# Mutating a nanobody against an SRPBCC family protein

The target is an SRPBCC family protein from Bacteroidota.

Target sequence: MTTYESDIKTIRCSAEKAYSLFADLNNISKIKDKIPADKVQSLEFDTDSCSVAIDPLGKITFVVENREPFETIKFGAKESPVAFNLWIQFKEMAENDTRMKLTIKAELPMMIKAMFGSKIQDFLNSMAETIIISLNNNSL

Starting nanobody, numbered straight along the chain: QVQLVESGGGLVQAGGSLRLSCAASGSLSPNDIMGWYRQAPGKQRELVAAIFSNGIPIYADSVKGRFTLSRDNAKNTVYLQMNSLKPEDTAVYYCNVEDDQNYWGQGTQVTVSS

Folding the sequences together gives this model.
């Protein structure tokens, strides 16, 4: 089991507002111009899923497995040769003062870990940064 | 199903210390968050401190530097060391575990006399 984590980030909004971006994943399309250009063209969404292309692995689909309103969205992989989960966790510390943490836990074969470990971490960090920029600018 | 057993509350003079503990029974997911909320009379429940499964804690500004949260993953237990207690820390303290859903303790009273 390999773990990739973002730092714990501060967002200047309520946990409810932050979570709302993920209540329907189609909401991500509303902030697509803040997603790095090299990643935006490969992203597809519906209410409960997001797909991304990762060479040479192909298209990977993240499907929502659990939602705890205003606190957590948990994703799993759709028919993937690699078992993994992605968590987006929020904790509201005070009015308009929320902490966010992203986590990926995956069972990666040694070759995949060696080839893609840094790309997985970069994806996670980019996702966290995009969320912060979008929510702090009140784009939703 | 997860059950929470809290202990350690009580009455203490200002400047004193208390240590709260909360043991979770049952199986937790690999990415749970454990922590403490508090609620004073007539106020909304507020987060005091939470600790992620990797052991990194976060603290409300009002308790930073005075409270320390730690966890023992082998025992599924979280500890809140509360030092330099103030009358405004008086509240019912609730253990919380977020593990695909929220679990709450029954609450333990902390009273800080001036």
């Amino acid at each position: 089991m390999t773990t990739y984590e973002s730092d714990i980030k501060t967002i200047r909004c309520s946990a409810e507002k932050a979570y709302s971006l993920f209540a329907d994943l189609n909401n991500i399309s509303k902030i697509k111009d803040k997603i790095p250009a090299d990643k935006v063209q490969s992203l597809e969404f519906d209410t409960d899923s997001c797909s991304v292309a990762i060479d040479p692995l192909g298209k990977i689909t993240f499907v929502v497995e659990n939602r705890e309103p205003f606190e957590t969205i948990k994703f799993g992989a759709k028919e993937s040769p690699v078992a993994f989960n992605l968590w987006i966790q929020f904790k509201e510390m005070a009015e308009n003062d929320t902490r966010m943490k992203l986590t990926i836990k995956a069972e990666l074969p040694m070759m995949i870990k060696a080839m893609f470990g840094s790309k997985i971490q970069d994806f996670l960090n980019s996702m966290a940064e995009t969320i912060i920029i979008s929510l702090n600018n009140n784009s939703l | 199903q997860v059950q929470l057993v809290e202990s350690g509350g009580g009455l203490v003079q200002a400047g004193g210390s208390l240590r709260l503990s909360c043991a979770a029974s049952g199986s937790l997911s690999p990415n749970d968050i454990m922590g403490w909320y508090r609620q004073a009379p007539g106020k909304q429940r507020e987060l005091v401190a939470a600790i992620f499964s990797n052991g990194i804690p976060i603290y409300a500004d009002s308790v930073k530097g005075r409270f320390t949260l730690s966890r023992d993953n082998a025992k599924n237990t979280v500890y809140l060391q509360m030092n330099s207690l103030k009358p405004e820390d008086t509240a019912v303290y609730y253990c919380n575990v977020e593990d695909d859903q929220n679990y709450w303790g029954q609450g333990t009273q902390v009273t800080v006399s001036s």

All structures and binding changes described here are computed predictions, not experimental observations.

## 1. F to M at position 52

Binder F52, in CDR2, lies against target I8, Q89 and K101. How does methionine compare with the template, the best design so far and for now the starting nanobody?

Predicted binding is much weaker, and the candidate has no reliable placement on the target. Methionine is hydrophobic too, but its flexible chain probably cannot replace a broad, rigid ring.

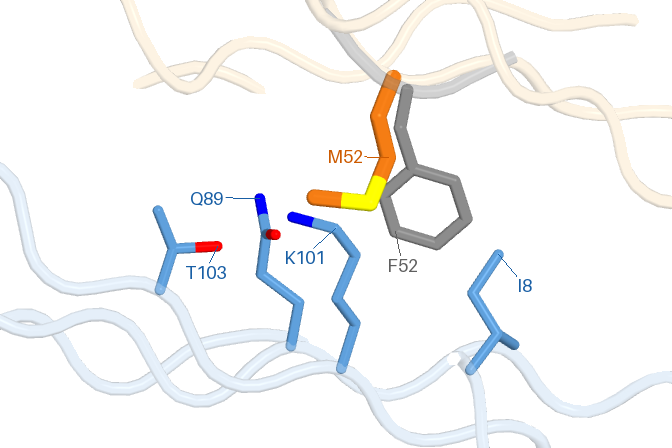
F to M at position 52, overlaid on the template's pose near target I8, Q89 and K101, with the old side chain gray, the new one orange and target residues blue. Here and below, any dashes link polar atoms that lie close in one sampled model; the description keeps to bonds found in a majority of the models.

## 2. N to H at position 31

In CDR1, binder N31 rests against target W87, T103 and K105 and hydrogen bonds to Q89, including through its backbone. What happens with histidine here?

The calculation strongly disfavors the mutation and leaves the binding geometry uncertain. Histidine can form hydrogen bonds, but its ring may be too bulky for this spot on the target's strands.

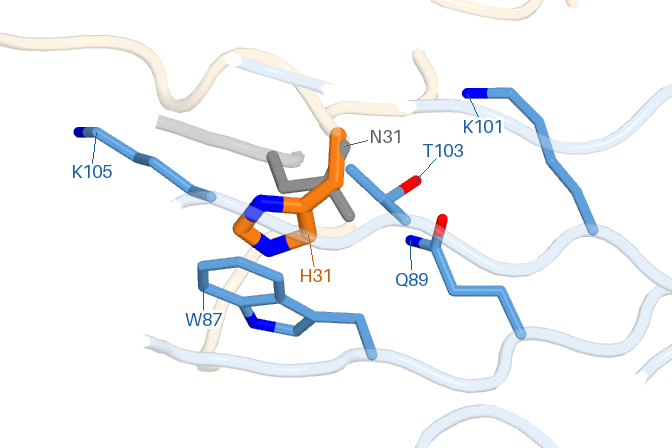
N to H at position 31, with target W87, Q89, T103 and K105.

## 3. F to L at position 52

What if leucine takes over from binder F52 against target I8, Q89 and K101?

This is expected to hurt badly, and no dependable pose emerges. With both leucine and methionine falling short, the site seems to need an aromatic face as well as hydrophobicity.

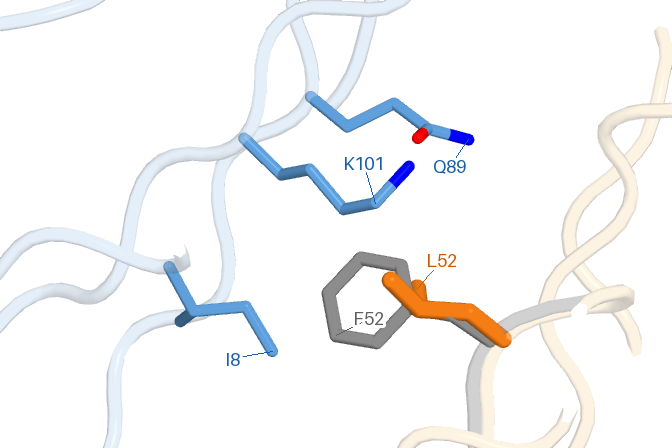
L in place of F at position 52, overlaid on the template's pose beside target I8, Q89 and K101.

## 4. N to D at position 31

Aspartate has nearly the shape of binder N31, which hydrogen bonds to target Q89 beside W87. How does the exchange fare?

It is predicted to be highly deleterious, with no trustworthy complex to inspect. Aspartate lacks the amide's hydrogen bond donor, and partly burying its charge may be costly even with target K105 nearby.

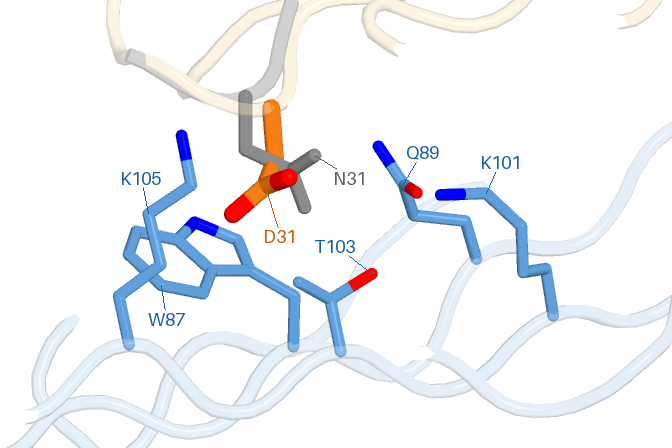
N to D at position 31, among target W87, Q89, K101 and K105.

## 5. I to E at position 33

Binder I33, in CDR1, leans on target Q89 and K91. What does glutamate do next to that lysine?

The mutation is predicted to destabilize the complex severely, leaving its arrangement unresolved. A salt bridge is conceivable, but isoleucine probably covers the carbon stems of these polar residues, a job poorly suited to a carboxylate.

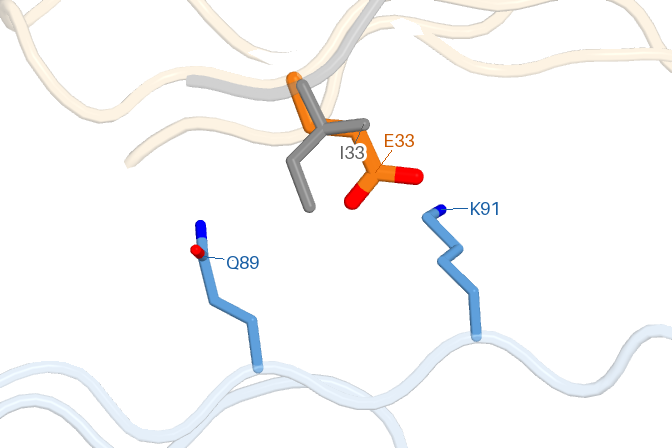
I to E at position 33, overlaid on the template's pose with target Q89 and K91.

## 6. I to T at position 33

Threonine branches close to the backbone, as binder I33 does. How does it serve against target Q89 and K91?

Predicted binding is far weaker, and the candidate cannot be placed with confidence. Branching alone appears insufficient, since threonine is smaller and trades nonpolar surface for a hydroxyl.

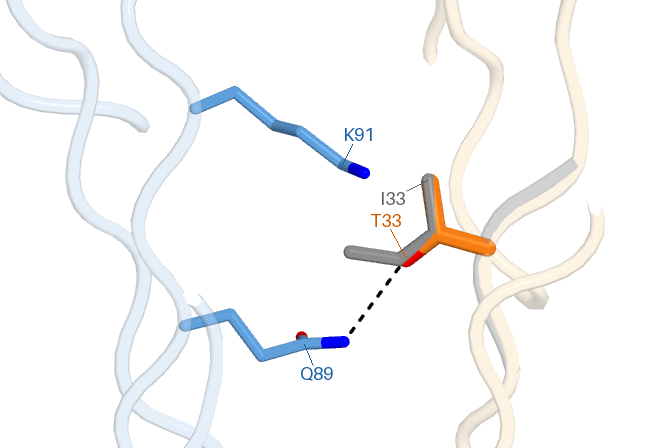
I to T at position 33, beside target Q89 and K91.

## 7. N to Y at position 31

Binder N31 touches target W87, T103 and K105 while bonding to Q89. What follows from putting tyrosine next to the tryptophan?

The calculation heavily disfavors it and offers no credible pose. Aromatic rings often pack well together, but this one likely needs more room than the site allows and gives up the amide too.

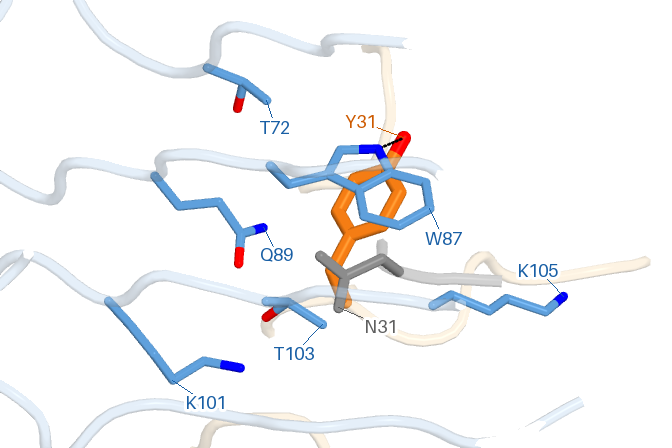
N to Y at position 31, with target W87, Q89, T103 and K105.

## 8. I to Y at position 33

How does tyrosine's larger surface compare with binder I33 against target Q89 and K91?

It is expected to hurt greatly, and the nanobody's position becomes uncertain. Crowding is a plausible cause. Taken with glutamate and threonine, this suggests a need for a compact, nonpolar side chain.

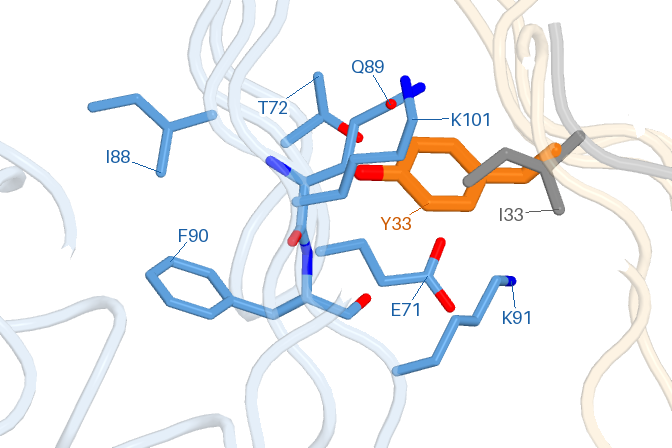
I to Y at position 33, overlaid on the template's pose near target Q89, F90 and K91.

## 9. N to S at position 31

Serine is small, neutral and polar. What is the effect when it replaces binder N31 against target W87, Q89, T103 and K105?

A large destabilization is predicted, without a settled binding mode. Serine may be too short to reproduce asparagine's contacts. Since larger, smaller and charged replacements all lose, the site apparently depends on both the size and the chemistry of the amide.

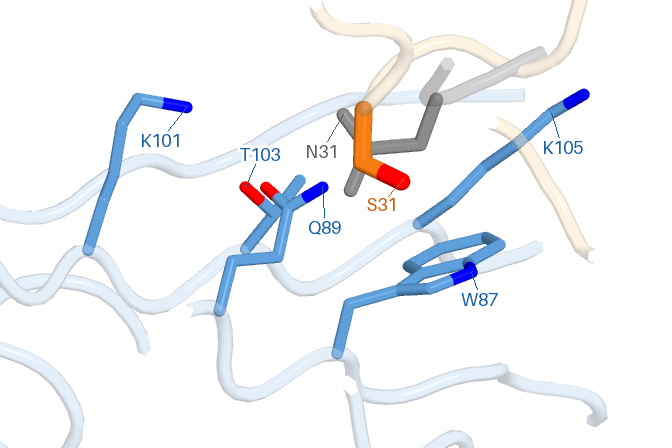
N to S at position 31, facing target W87, Q89, T103 and K105.

## 10. D to S at position 100

In CDR3, binder D100 forms a salt bridge with target K74 and a backbone hydrogen bond to N66. What does serine change?

The mutation is predicted to be strongly deleterious, and its contacts cannot be reliably assigned. Serine could in principle keep the backbone bond, so the missing charge opposite K74 is the likelier cause.

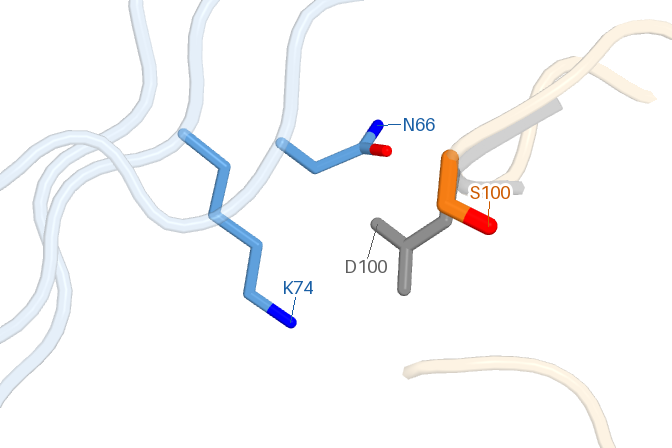
D to S at position 100, overlaid on the template's pose with target N66 and K74.

## 11. Q to N at position 101

Binder Q101, in CDR3, only grazes target E68. Does a shorter amide make a difference?

The mutation is predicted to be neutral, so the template stays. Asparagine also just brushes E68, suggesting that neither side chain contributes much.

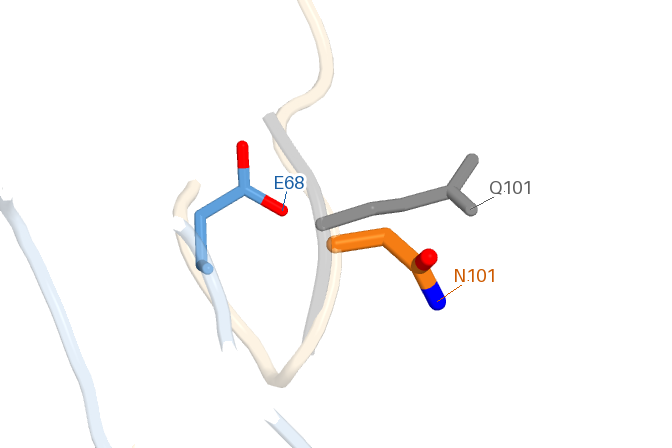
Q to N at position 101, near target E68.

## 12. N to Q at position 54

Binder N54, in CDR2, sits against target E5 and hydrogen bonds to it. What comes of lengthening this amide?

Predicted binding is weaker. Glutamine still touches E5, but its hydrogen bond goes to target K101 instead. The extra carbon seems to move the amide away from the more valuable partner.

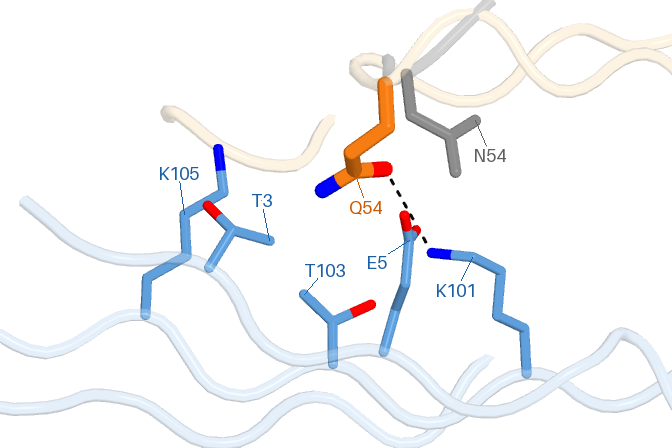
N to Q at position 54, with target E5 and K101.

## 13. N to Q at position 102

Binder N102, in CDR3, hydrogen bonds to target E68 and E71. How does the same lengthening play out here?

The calculation disfavors it by a wide margin. Glutamine loses the bonds and makes only glancing contact with those glutamates, probably because its longer chain fits poorly in this position.

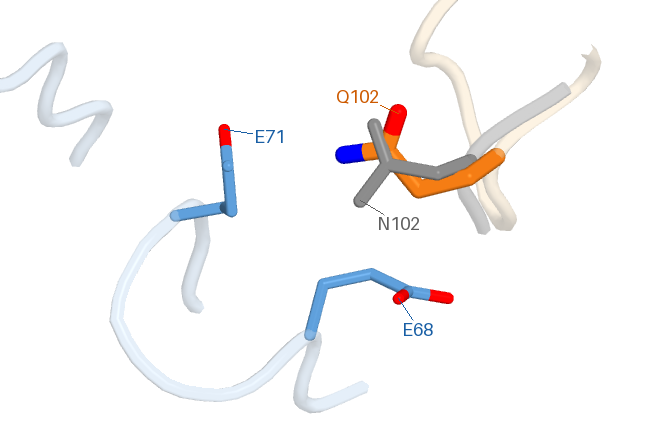
N to Q at position 102, beside target E68 and E71.

## 14. P to M at position 30

Binder P30, in CDR1, rests on target W87 and K105. What happens when flexible methionine replaces the rigid proline?

Predicted binding is stronger, and this candidate becomes the template. M30 keeps the K105 contact and leaves W87 for target M1. Its longer nonpolar reach may be responsible, though freeing the backbone from proline's ring could also matter.

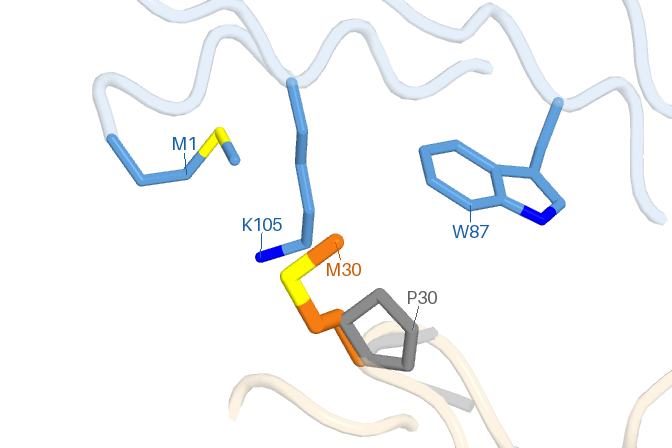
P to M at position 30, with target M1, W87 and K105.

## 15. E to V at position 98

Binder E98, in CDR3, touches target E68, hydrogen bonds to T72 and lies near the like charge of E71. How does valine fare in the template that now carries M30?

The mutation is predicted to be beneficial and is carried forward with M30. V98 packs against E71, and relief of charge repulsion probably outweighs the lost T72 bond.

Other contacts shift too. Binder A50 now touches target K91, binder N96 hydrogen bonds to that lysine, and binder K64 is no longer close to the like charge of target R99. Binder N102 gives up its hydrogen bonds and simply rests on target E68, so those bonds appear dispensable in this setting. The gain may owe something to this wider adjustment.

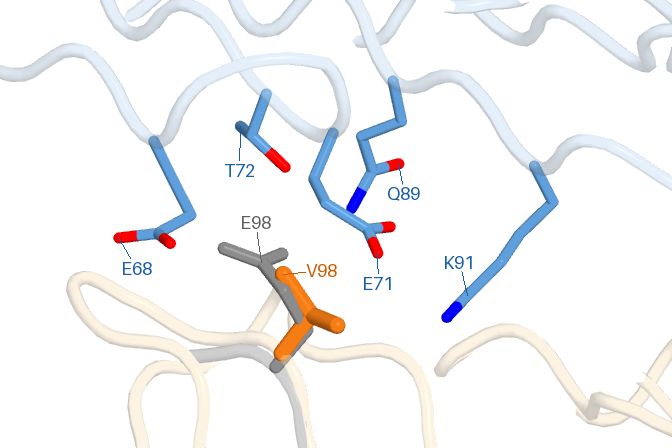
E to V at position 98, with target E68, E71, T72 and K91.

## 16. D to E at position 100

Binder D100 still pairs with target K74 and bonds to N66 through its backbone. What does a longer acid do?

Predicted binding is about the same, and the template keeps aspartate. Glutamate preserves both interactions and also packs against N66. Set beside the serine result, this suggests that charge matters more here than exact length.

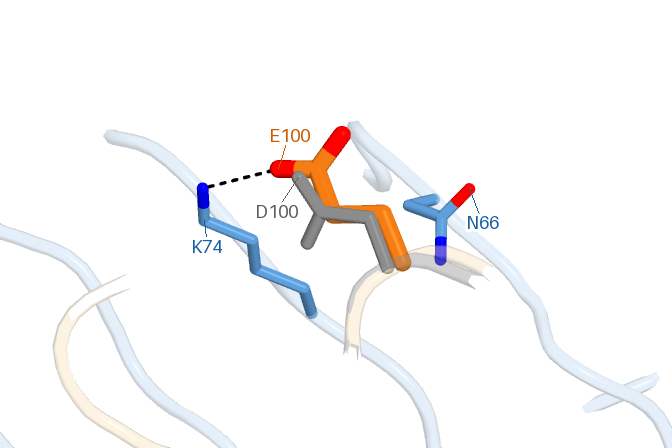
D to E at position 100, with target N66 and K74.

## 17. F to Y at position 52

In the current template, binder F52 contacts target I8 and K101. What is the effect of adding a hydroxyl to its ring?

The mutation is expected neither to help nor to hurt, so F52 remains. Tyrosine keeps those contacts, although binder A50 loses touch with target K91. Tolerance of tyrosine, unlike leucine or methionine in the earlier template, supports the idea that the ring is what counts.

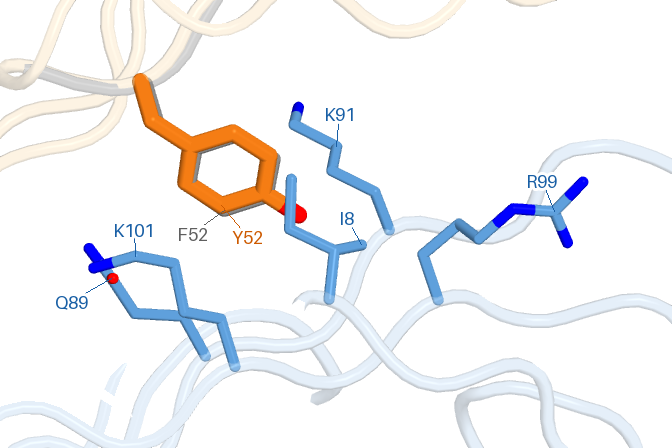
F to Y at position 52, near target I8, K91 and K101.

## 18. Q to Y at position 101

Binder Q101 still makes only marginal contact with target E68. How does a large aromatic residue fare here?

The calculation shows no real preference, and the template is unchanged. Tyrosine engages E68 no more than glutamine or asparagine does, so this side chain probably lies outside the working interface.

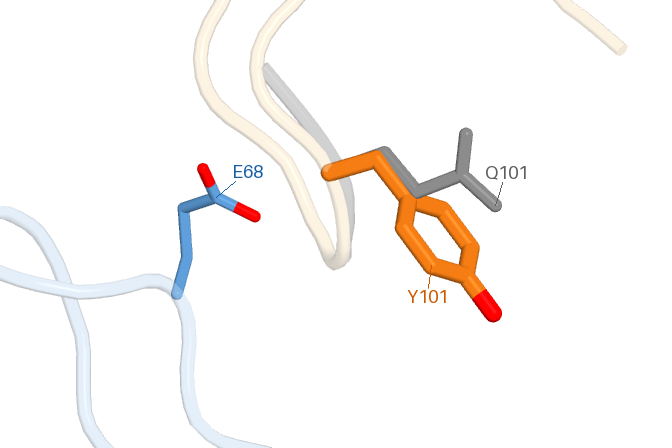
Q to Y at position 101, near target E68.

## The final design and the target's preferences

The best design combines P to M at position 30 with E to V at position 98. Its predicted binding is much stronger than that of the starting nanobody, and its interface is modelled with confidence.

Final sequence: QVQLVESGGGLVQAGGSLRLSCAASGSLSMNDIMGWYRQAPGKQRELVAAIFSNGIPIYADSVKGRFTLSRDNAKNTVYLQMNSLKPEDTAVYYCNVVDDQNYWGQGTQVTVSS

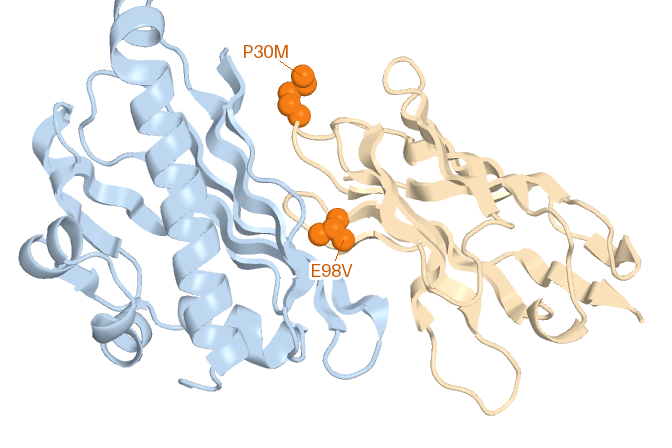
The whole final complex, with the target pale blue, the binder pale orange and the side chains that differ from the start as orange spheres.

On the target's strands, the predictions favor closely fitted side chains: asparagine at binder position 31 against target W87, Q89 and T103, and compact, nonpolar isoleucine at 33 against Q89 and K91. Binder position 52 needs an aromatic ring over target I8 and K101, while 54 prefers the short amide that bonds to E5. Methionine is favored over proline at 30, where it ends up touching only target K105. Binder Y37, L47, A50, I56, I58 and N96 complete the modelled surface around target I8, K91, M93 and R99, but their preferences are untested.

In CDR3, the predictions favor an acid of either length at binder position 100 for target K74, uncharged valine at 98 against E71, and asparagine over glutamine at 102 beside E68. Position 101 tolerates both replacements tried. They argue against a negative charge next to target E71, an uncharged residue facing K74, loss of the ring at 52, longer amides at 54 and 102, and changes of size or polarity at 31 and 33.